# Tuning an antibody Fv against YqiB

Our target is the uncharacterized protein YqiB from Escherichia coli O157:H7.

Target sequence: MKRYTPDFPEMMRLCEMNFSQLRRLLPRNDAPGETVSYQVANAQYRLTIVESTRYTTLVTIEQTAPAISYWSLPSMTVRLYHDAMVAEVCSSQQIFRFKARYDYPNKKLHQRDEKHQINQFLADWLRYCLAHGAMAIPVY

Starting Fv, numbered sequentially along each chain: VH: QITLKESGPTLVKPTQTLTLTCTVSGFSLTLYNVNWIRQPPGKALEWLGVIAFNGGTGYNAAFMSRLTITKDNSKNQVVLTMNNMDPVDTATYYCARLTFPNASPAFGYWGQGTLVTVSS VL: DIQMTQSPSSLSASVGDRVTITCKASQDSGSYVAWYQQKPGKAPKLLIYDNSYRATGVPDRFSGSGYGTDFTFTISSLQPEDIATYFCQQWDGDPATFGQGTKLEIK

Modelled complex:
Amino acid sequence: MKRYTPDFPEMMRLCEMNFSQLRRLLPRNDAPGETVSYQVANAQYRLTIVESTRYTTLVTIEQTAPAISYWSLPSMTVRLYHDAMVAEVCSSQQIFRFKARYDYPNKKLHQRDEKHQINQFLADWLRYCLAHGAMAIPVY
Amino acid sequence: QITLKESGPTLVKPTQTLTLTCTVSGFSLTLYNVNWIRQPPGKALEWLGVIAFNGGTGYNAAFMSRLTITKDNSKNQVVLTMNNMDPVDTATYYCARLTFPNASPAFGYWGQGTLVTVSS
Amino acid sequence: DIQMTQSPSSLSASVGDRVTITCKASQDSGSYVAWYQQKPGKAPKLLIYDNSYRATGVPDRFSGSGYGTDFTFTISSLQPEDIATYFCQQWDGDPATFGQGTKLEIK
């Protein structure tokens, strides 16, 4: 029987890759409130700078089209750590909070599994965007 | 490692209710949608429906009057319930996930499938 | 419902041949077509998504193209292990629908 065991070195590599890939999509101007929108295949996404400090940048990612419920991307709030060069999905995001039950051996293992799964979700989205060459939507 | 596995009865009598369970691993049901798709012997695949990360459902209109999809996120289980089974419902039943979340309508991950035979 | 009509229904070809399978959608509603390989007793395997992108690990002899209602799947140089049934699929609106399949054999 295979036991689930979080791989911390793998999770760190995941967060490093997410940082590298997400940086390529951020607005050039990182002031709070700045946005950029992308067309990726048949979907549109908006990234918004929520916070920007010397050490971290907080970004929201949301799908703006299409709006069909089971085609919708769960919105994500992602923190980039500039010195460590990692990005992670914030655990305070309501839609990424797992409704944990007693299926896991303990709370600490469950929390690491949730963070790995959330950041893997971000990685999957970034991989899709970059494979399709996300196209910035012009601002007028 | 992403896996999906269907389990449940392989023989059902006409008019009975079919219940199949899809057990998933390597991804969260709070982030990804799961679909049910069937294949009658020698015929094309038929999409049955989907349960979304947030619990919303979508059903093929041809089946929606007798089809219910539910899930338990903490158990990593998605359940298909199909009422009033008929011999024409004999098929291999799959659960499947899209490769990319909500972006491409392409199923990159499939269970092995379970053949359900409906006969007297 | 959007119907996906495949052509041909069966096909025989020699190793090394270029094989082409087509799929027509009954209407254009922003279609992004996927192509699957299915061997007997196995689940479908995704080969091509969004008309022309290869899934991870899929050899570059497999390709797809198309726009509007007409979509093409090509095997540039047929190999013995490519014996299978191939399906197209769309999901612009509910329901997702699949082509009836093309059975590919080696002569």

Every structure here, and every verdict on whether binding rises, falls or holds, is computed rather than measured.

## 1. VH F100T/A103H

We begin in CDR-H3 with VH F100T/A103H. Both original residues rest against Y128 of the target, whose residues carry no chain label.

Predicted binding is about the same, so the starting design remains our template, the best design so far. VH T100 still touches Y128, as does VH H103, which also hydrogen-bonds to Y45. Notice that an added bond need not bring a net gain.

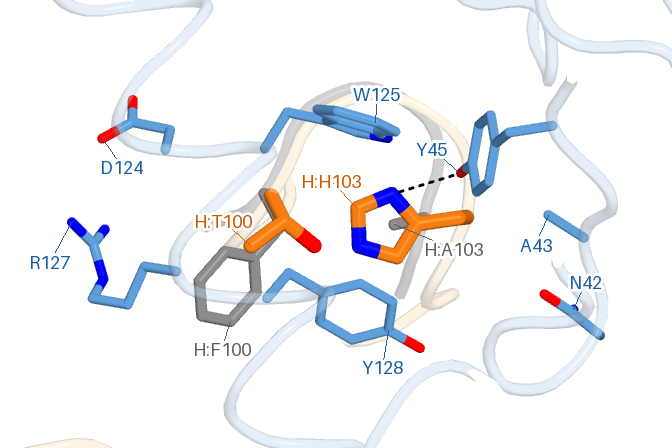
VH F100T/A103H near Y45 and Y128, with old side chains in gray, new ones in orange and target residues in blue. Throughout, dashed lines are the polar contacts of just the one model drawn; the text goes by what most predictions agree on, which may be fewer bonds.

## 2. VH G56N/N102S

Next comes VH G56N/N102S. VH G56, in CDR-H2, has no stable contact, while VH N102, in CDR-H3, hydrogen-bonds to Q63 and lies against W71, S72 and L73.

This is a better predicted binder, and it becomes the template. VH N56 hydrogen-bonds to S69, VH S102 meets Y128, and neighboring VH P101 picks up W125. The new bond may help, or the smaller serine may let CDR-H3 settle; we cannot separate the two.

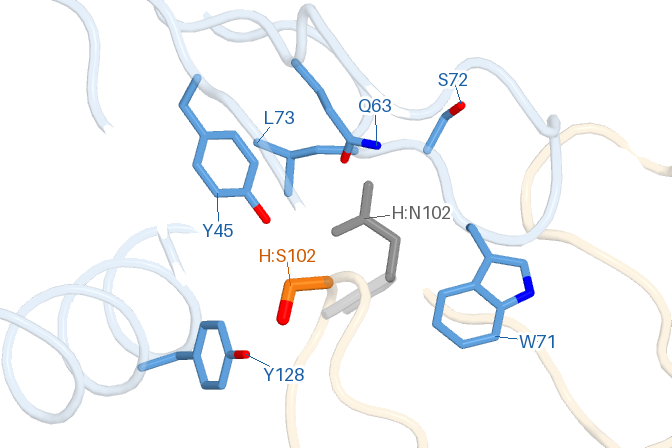
VH N102S with Q63, W71, S72, L73 and Y128.

## 3. VH F53H/VL D94N

Now take VH F53H/VL D94N. The CDR-H2 phenylalanine touches P74 and Q94, and the CDR-L3 aspartate lies against Y70 and hydrogen-bonds to it.

The prediction hardly moves, and the template stays. VH H53 keeps P74 and bonds to the S72 backbone, while VL N94 preserves the bond to Y70, suggesting that the charge is dispensable. Elsewhere VH N56 loses its bond to S69, so gains and losses may cancel.

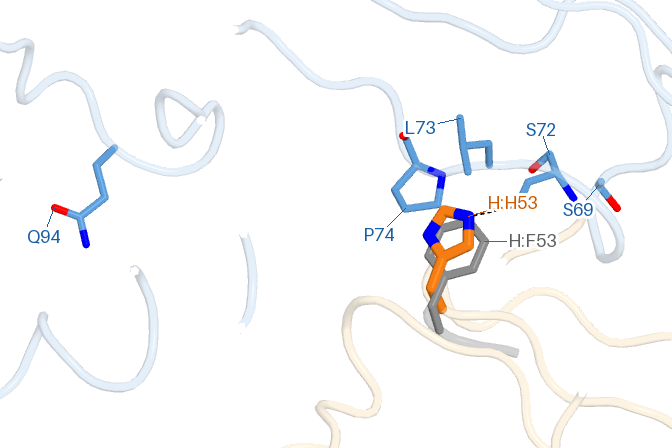
VH F53H beside S72, P74 and Q94.

## 4. VL Y32I/T56Q

This step makes VL Y32I/T56Q. VL Y32, in CDR-L1, leans on the target loop at A41 and N42; VL T56, in CDR-L2, has no lasting partner.

Predicted binding holds level, so neither mutation is kept. The isoleucine only grazes that loop, and the glutamine finds no partner either. The tyrosine ring appears replaceable, although new CDR-H3 contacts with N42, Y45 and W71 may compensate.

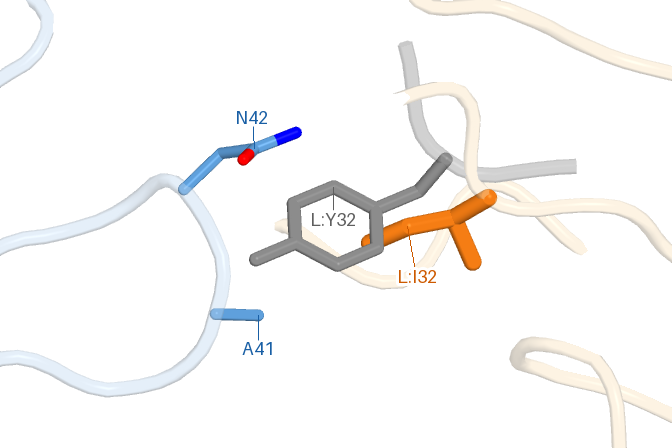
VL Y32I beside A41 and N42.

## 5. VH S102F/A103D

Back in CDR-H3, we have VH S102F/A103D. In the current template, the serine touches Y128 and the alanine touches W71.

The variant is predicted to bind far more weakly, and we drop it. It cannot be placed reliably on the target, so no contacts explain the loss. A bulky ring might crowd the loop, and a carboxylate would be costly to bury among aromatics, but both are conjecture.

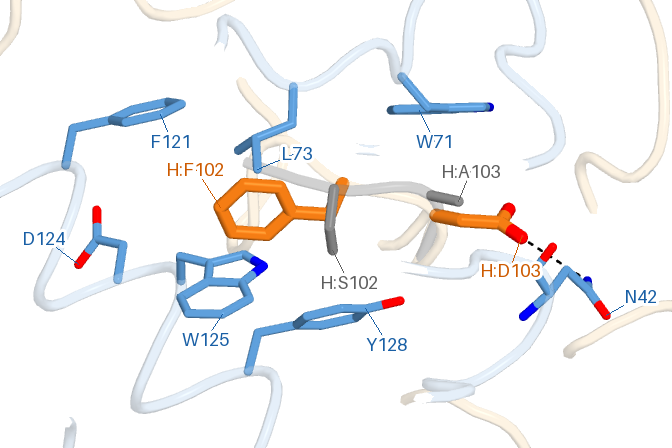
VH S102F/A103D with W71, D124, W125 and Y128.

## 6. VH N33F/VL D94L

With VH N33F/VL D94L, two polar residues turn hydrophobic. VH N33, in CDR-H1, hydrogen-bonds to the Y70 backbone, and VL D94 also bonds to Y70.

We get a comparable predicted binder and keep our template. VH F33 lies against W71 and L73, and VL L94 against Y70. On this largely hydrophobic patch, packing plausibly makes up for the lost hydrogen bonds.

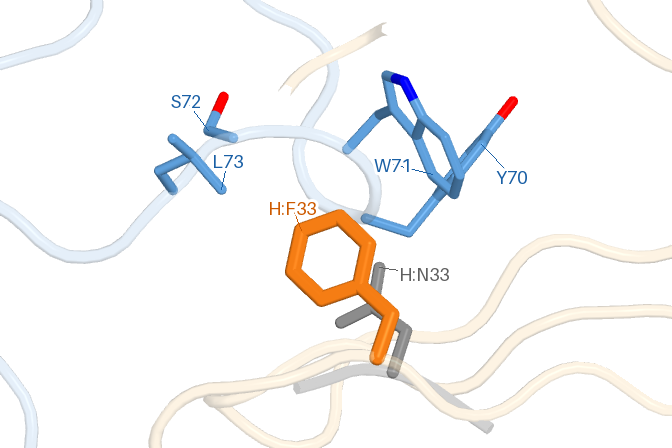
VH N33F near Y70, W71 and L73.

## 7. VH N54D/VL D50S

VH N54D/VL D50S adds a negative charge in CDR-H2 and removes one from CDR-L2. VH N54 merely brushes S69 and Q94, whereas VL D50 hydrogen-bonds to Y128 and H132.

Binding is predicted to be essentially unchanged, and the template stands. VH D54 remains peripheral. VL S50 gives up Y128 but still bonds to H132, so a small polar group may be enough here.

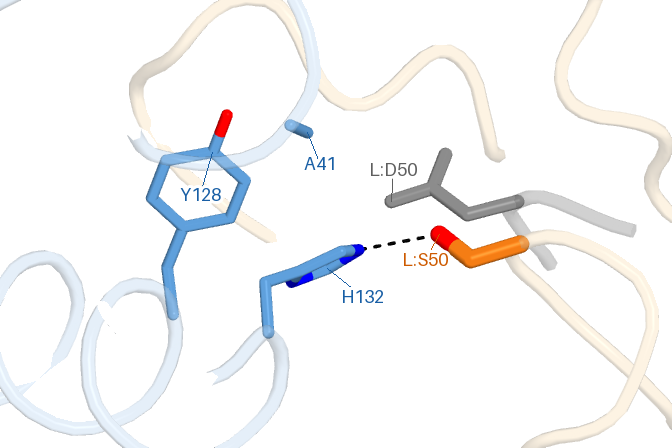
VL D50S beside Y128 and H132.

## 8. VH Y32W/A103P

Consider VH Y32W/A103P. The CDR-H1 tyrosine sits against F121 and hydrogen-bonds to D124 on a target helix, while the alanine touches W71.

This pair is predicted to bind more tightly, and we carry it forward. VH W32 covers F121 and D124 without that bond, and VH P103 reaches A43 and P66. A broader ring may suit the helix face, and proline may stiffen CDR-H3 in a useful shape. Either could be responsible.

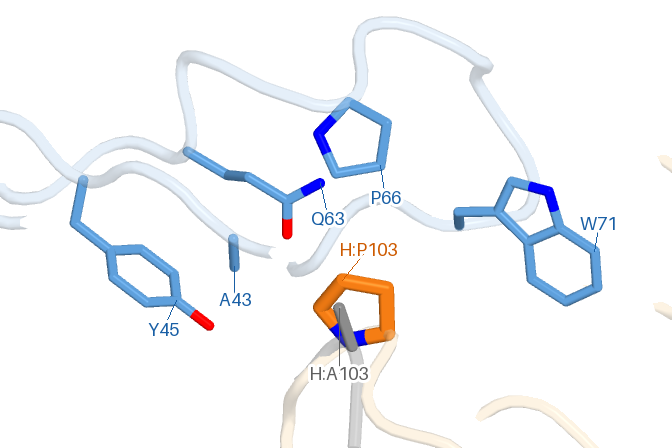
VH A103P with A43, P66 and W71.

## 9. VH P105S/F107L

Further along CDR-H3 comes VH P105S/F107L. Neither residue makes steady contact with the target in this template.

The result is a better predicted binder and our new template. VH S105 now touches Y128, while VH L107 stays off the target. Around them, VH S104 gains a hydrogen bond to Y128, VL D50 packs against that ring, and VH F100 meets D124. The benefit is probably partly indirect, with the loop rearranging around Y128.

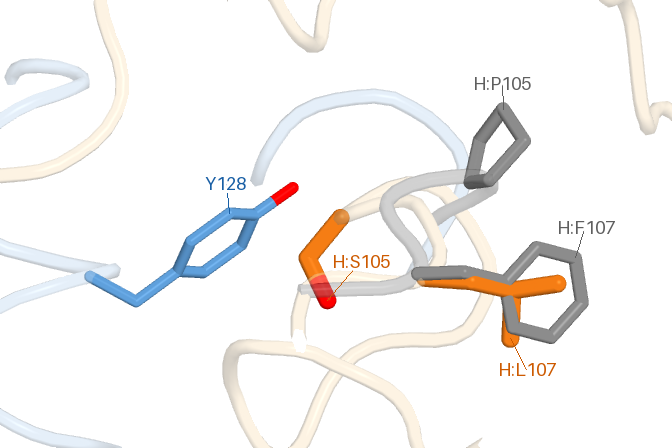
VH P105S/F107L near Y128, with the old binder superimposed on the new pose.

## 10. VL D50F/W91G

On the light chain, we try VL D50F/W91G. The aspartate hydrogen-bonds to Y128 and H132, and the CDR-L3 tryptophan rests on W71.

What comes out is a much poorer predicted binder, so the template stays. VL F50 touches A41 and H132, but its ring cannot replace the hydrogen bonds. VL G91 lets go of W71, as do VH W47 and VH V50. Both mutations could contribute, since each disturbs a different patch.

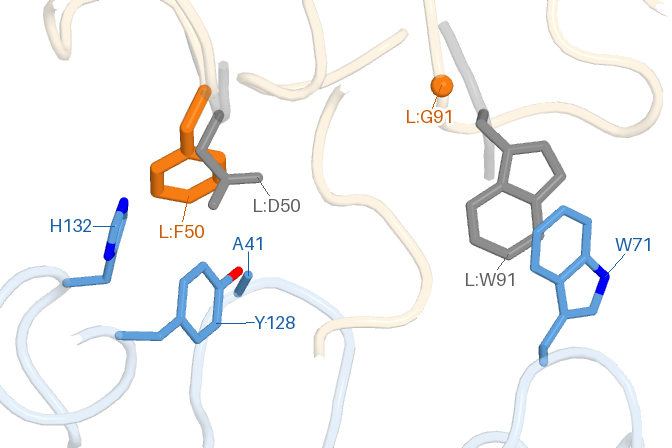
VL D50F/W91G with A41, W71, Y128 and H132.

## 11. VH T57M/VL W91L

Our next pair is VH T57M/VL W91L. The CDR-H2 threonine just skims Y70, and the tryptophan again starts against W71.

This design is predicted to bind much more weakly and is set aside. VH M57 has no stable contact, VL L91 scarcely reaches N42 and W71, and VH W47 and VH V50 again lose W71. The repeated pattern suggests that the large VL W91 ring organizes the packing there, though it is never mutated alone.

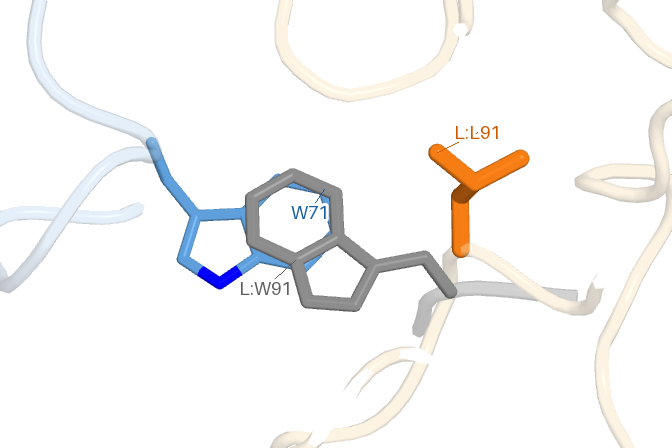
VL W91L beside W71.

## 12. VH A52F/VL Y32T

In VH A52F/VL Y32T, one side chain grows and another shrinks. The CDR-H2 alanine lies against Y70, and the tyrosine against A41 and N42.

Predicted binding is far weaker, and we retain the template. VH F52 touches S69 and Y70, and VL T32 hydrogen-bonds to N42, but VH N56 loses its bond to S69 and VH W47 leaves W71. Since isoleucine is tolerated at VL 32 in step 4, crowding at VH 52 is the likelier cause, though threonine may share the blame.

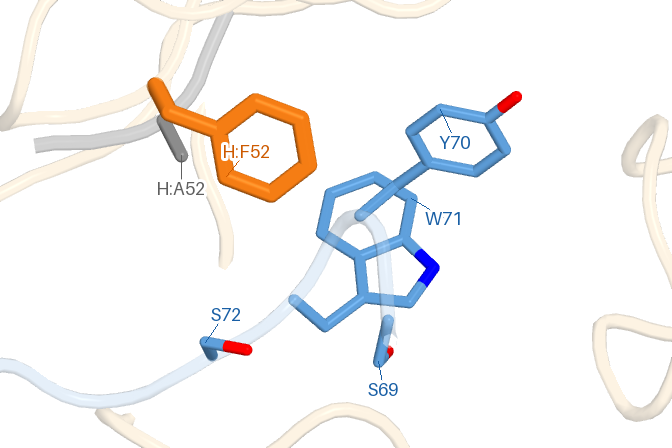
VH A52F near S69, Y70 and W71.

## 13. VH V50W/VL D50Q

Now look at VH V50W/VL D50Q. The CDR-H2 valine nestles against Y70 and W71, while the aspartate bonds to Y128 and H132.

It makes a far poorer predicted binder, which we discard. Both new side chains form hydrogen bonds, VH W50 to the Y70 backbone and VL Q50 to Y128 and the H132 backbone. Yet the Fv shifts, separating VH W47 from W71 and VH A52 from Y70. The added bulk probably cannot fit the earlier arrangement.

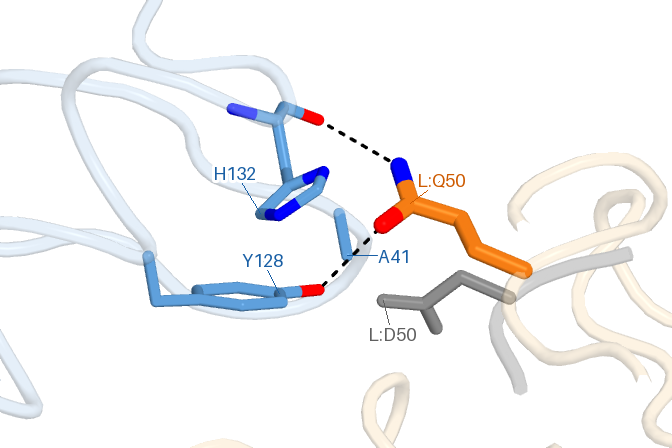
VL D50Q beside Y128 and H132.

## 14. VH F53Y/S102L

Here the mutations are VH F53Y/S102L. The phenylalanine covers S72, L73 and P74, and the serine now hydrogen-bonds to Y128.

The variant is predicted to bind more weakly, leaving the template in place. VH Y53 keeps its neighbors and adds Q94. VH L102 touches V40, Y45, W125 and Y128 but forfeits the hydrogen bond, and other VH contacts with W71 and P66 fall away. Together with step 5, this hints that VH 102 suits a small polar residue, although both steps include another mutation.

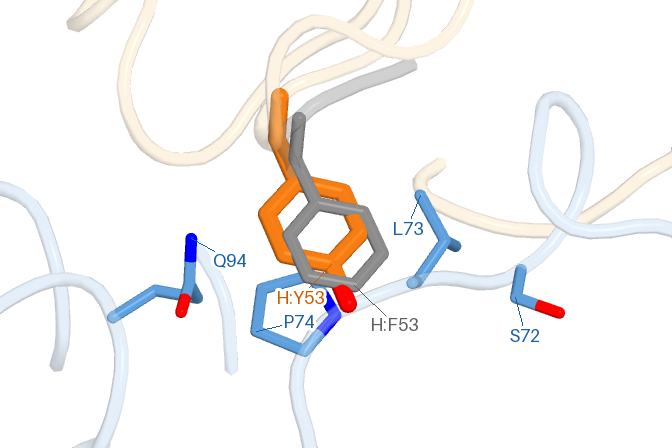
VH F53Y with S72, L73, P74 and Q94.

## What the predictions favor

The best design overall comes from step 9. It carries VH Y32W/G56N/N102S/A103P/P105S/F107L with VL unchanged, and it is predicted to bind far more tightly than the start, with a confidently modelled interface.

Final Fv: VH: QITLKESGPTLVKPTQTLTLTCTVSGFSLTLWNVNWIRQPPGKALEWLGVIAFNGNTGYNAAFMSRLTITKDNSKNQVVLTMNNMDPVDTATYYCARLTFPSPSSALGYWGQGTLVTVSS VL: DIQMTQSPSSLSASVGDRVTITCKASQDSGSYVAWYQQKPGKAPKLLIYDNSYRATGVPDRFSGSGYGTDFTFTISSLQPEDIATYFCQQWDGDPATFGQGTKLEIK

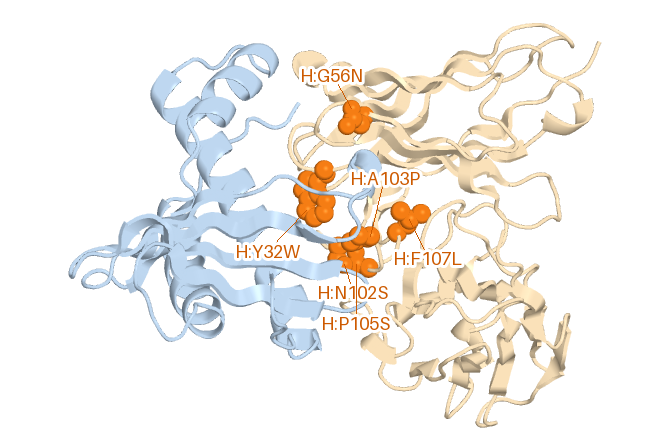
The final complex, with the target in pale blue, the binder in pale orange and side chains that differ from the start as orange spheres.

So what does YqiB want? Around Y70 and W71, the predictions favor a large aromatic at VL 91, supported by VH W47 and compact side chains at VH 50 and VH 52. Alongside, VH F53 covers S72 to P74, and polar VH N56 bonds to S69.

Along the helical face from F121 to H132, they favor hydrophobic packing by VH L31, VH W32, VH F100 and VH P101. Around Y128 the preference turns to small polar groups: serines at VH 102, VH 104 and VH 105, with proline at VH 103, and aspartate or serine at VL 50 to reach H132.

VH 33 and VL 94 appear more forgiving. Because every mutation comes paired, these assignments remain inferences, but the predictions argue against shrinking VL W91 or adding bulk at VH 50, VH 52, VH 102 or VL 50, even when the larger side chain finds new contacts of its own.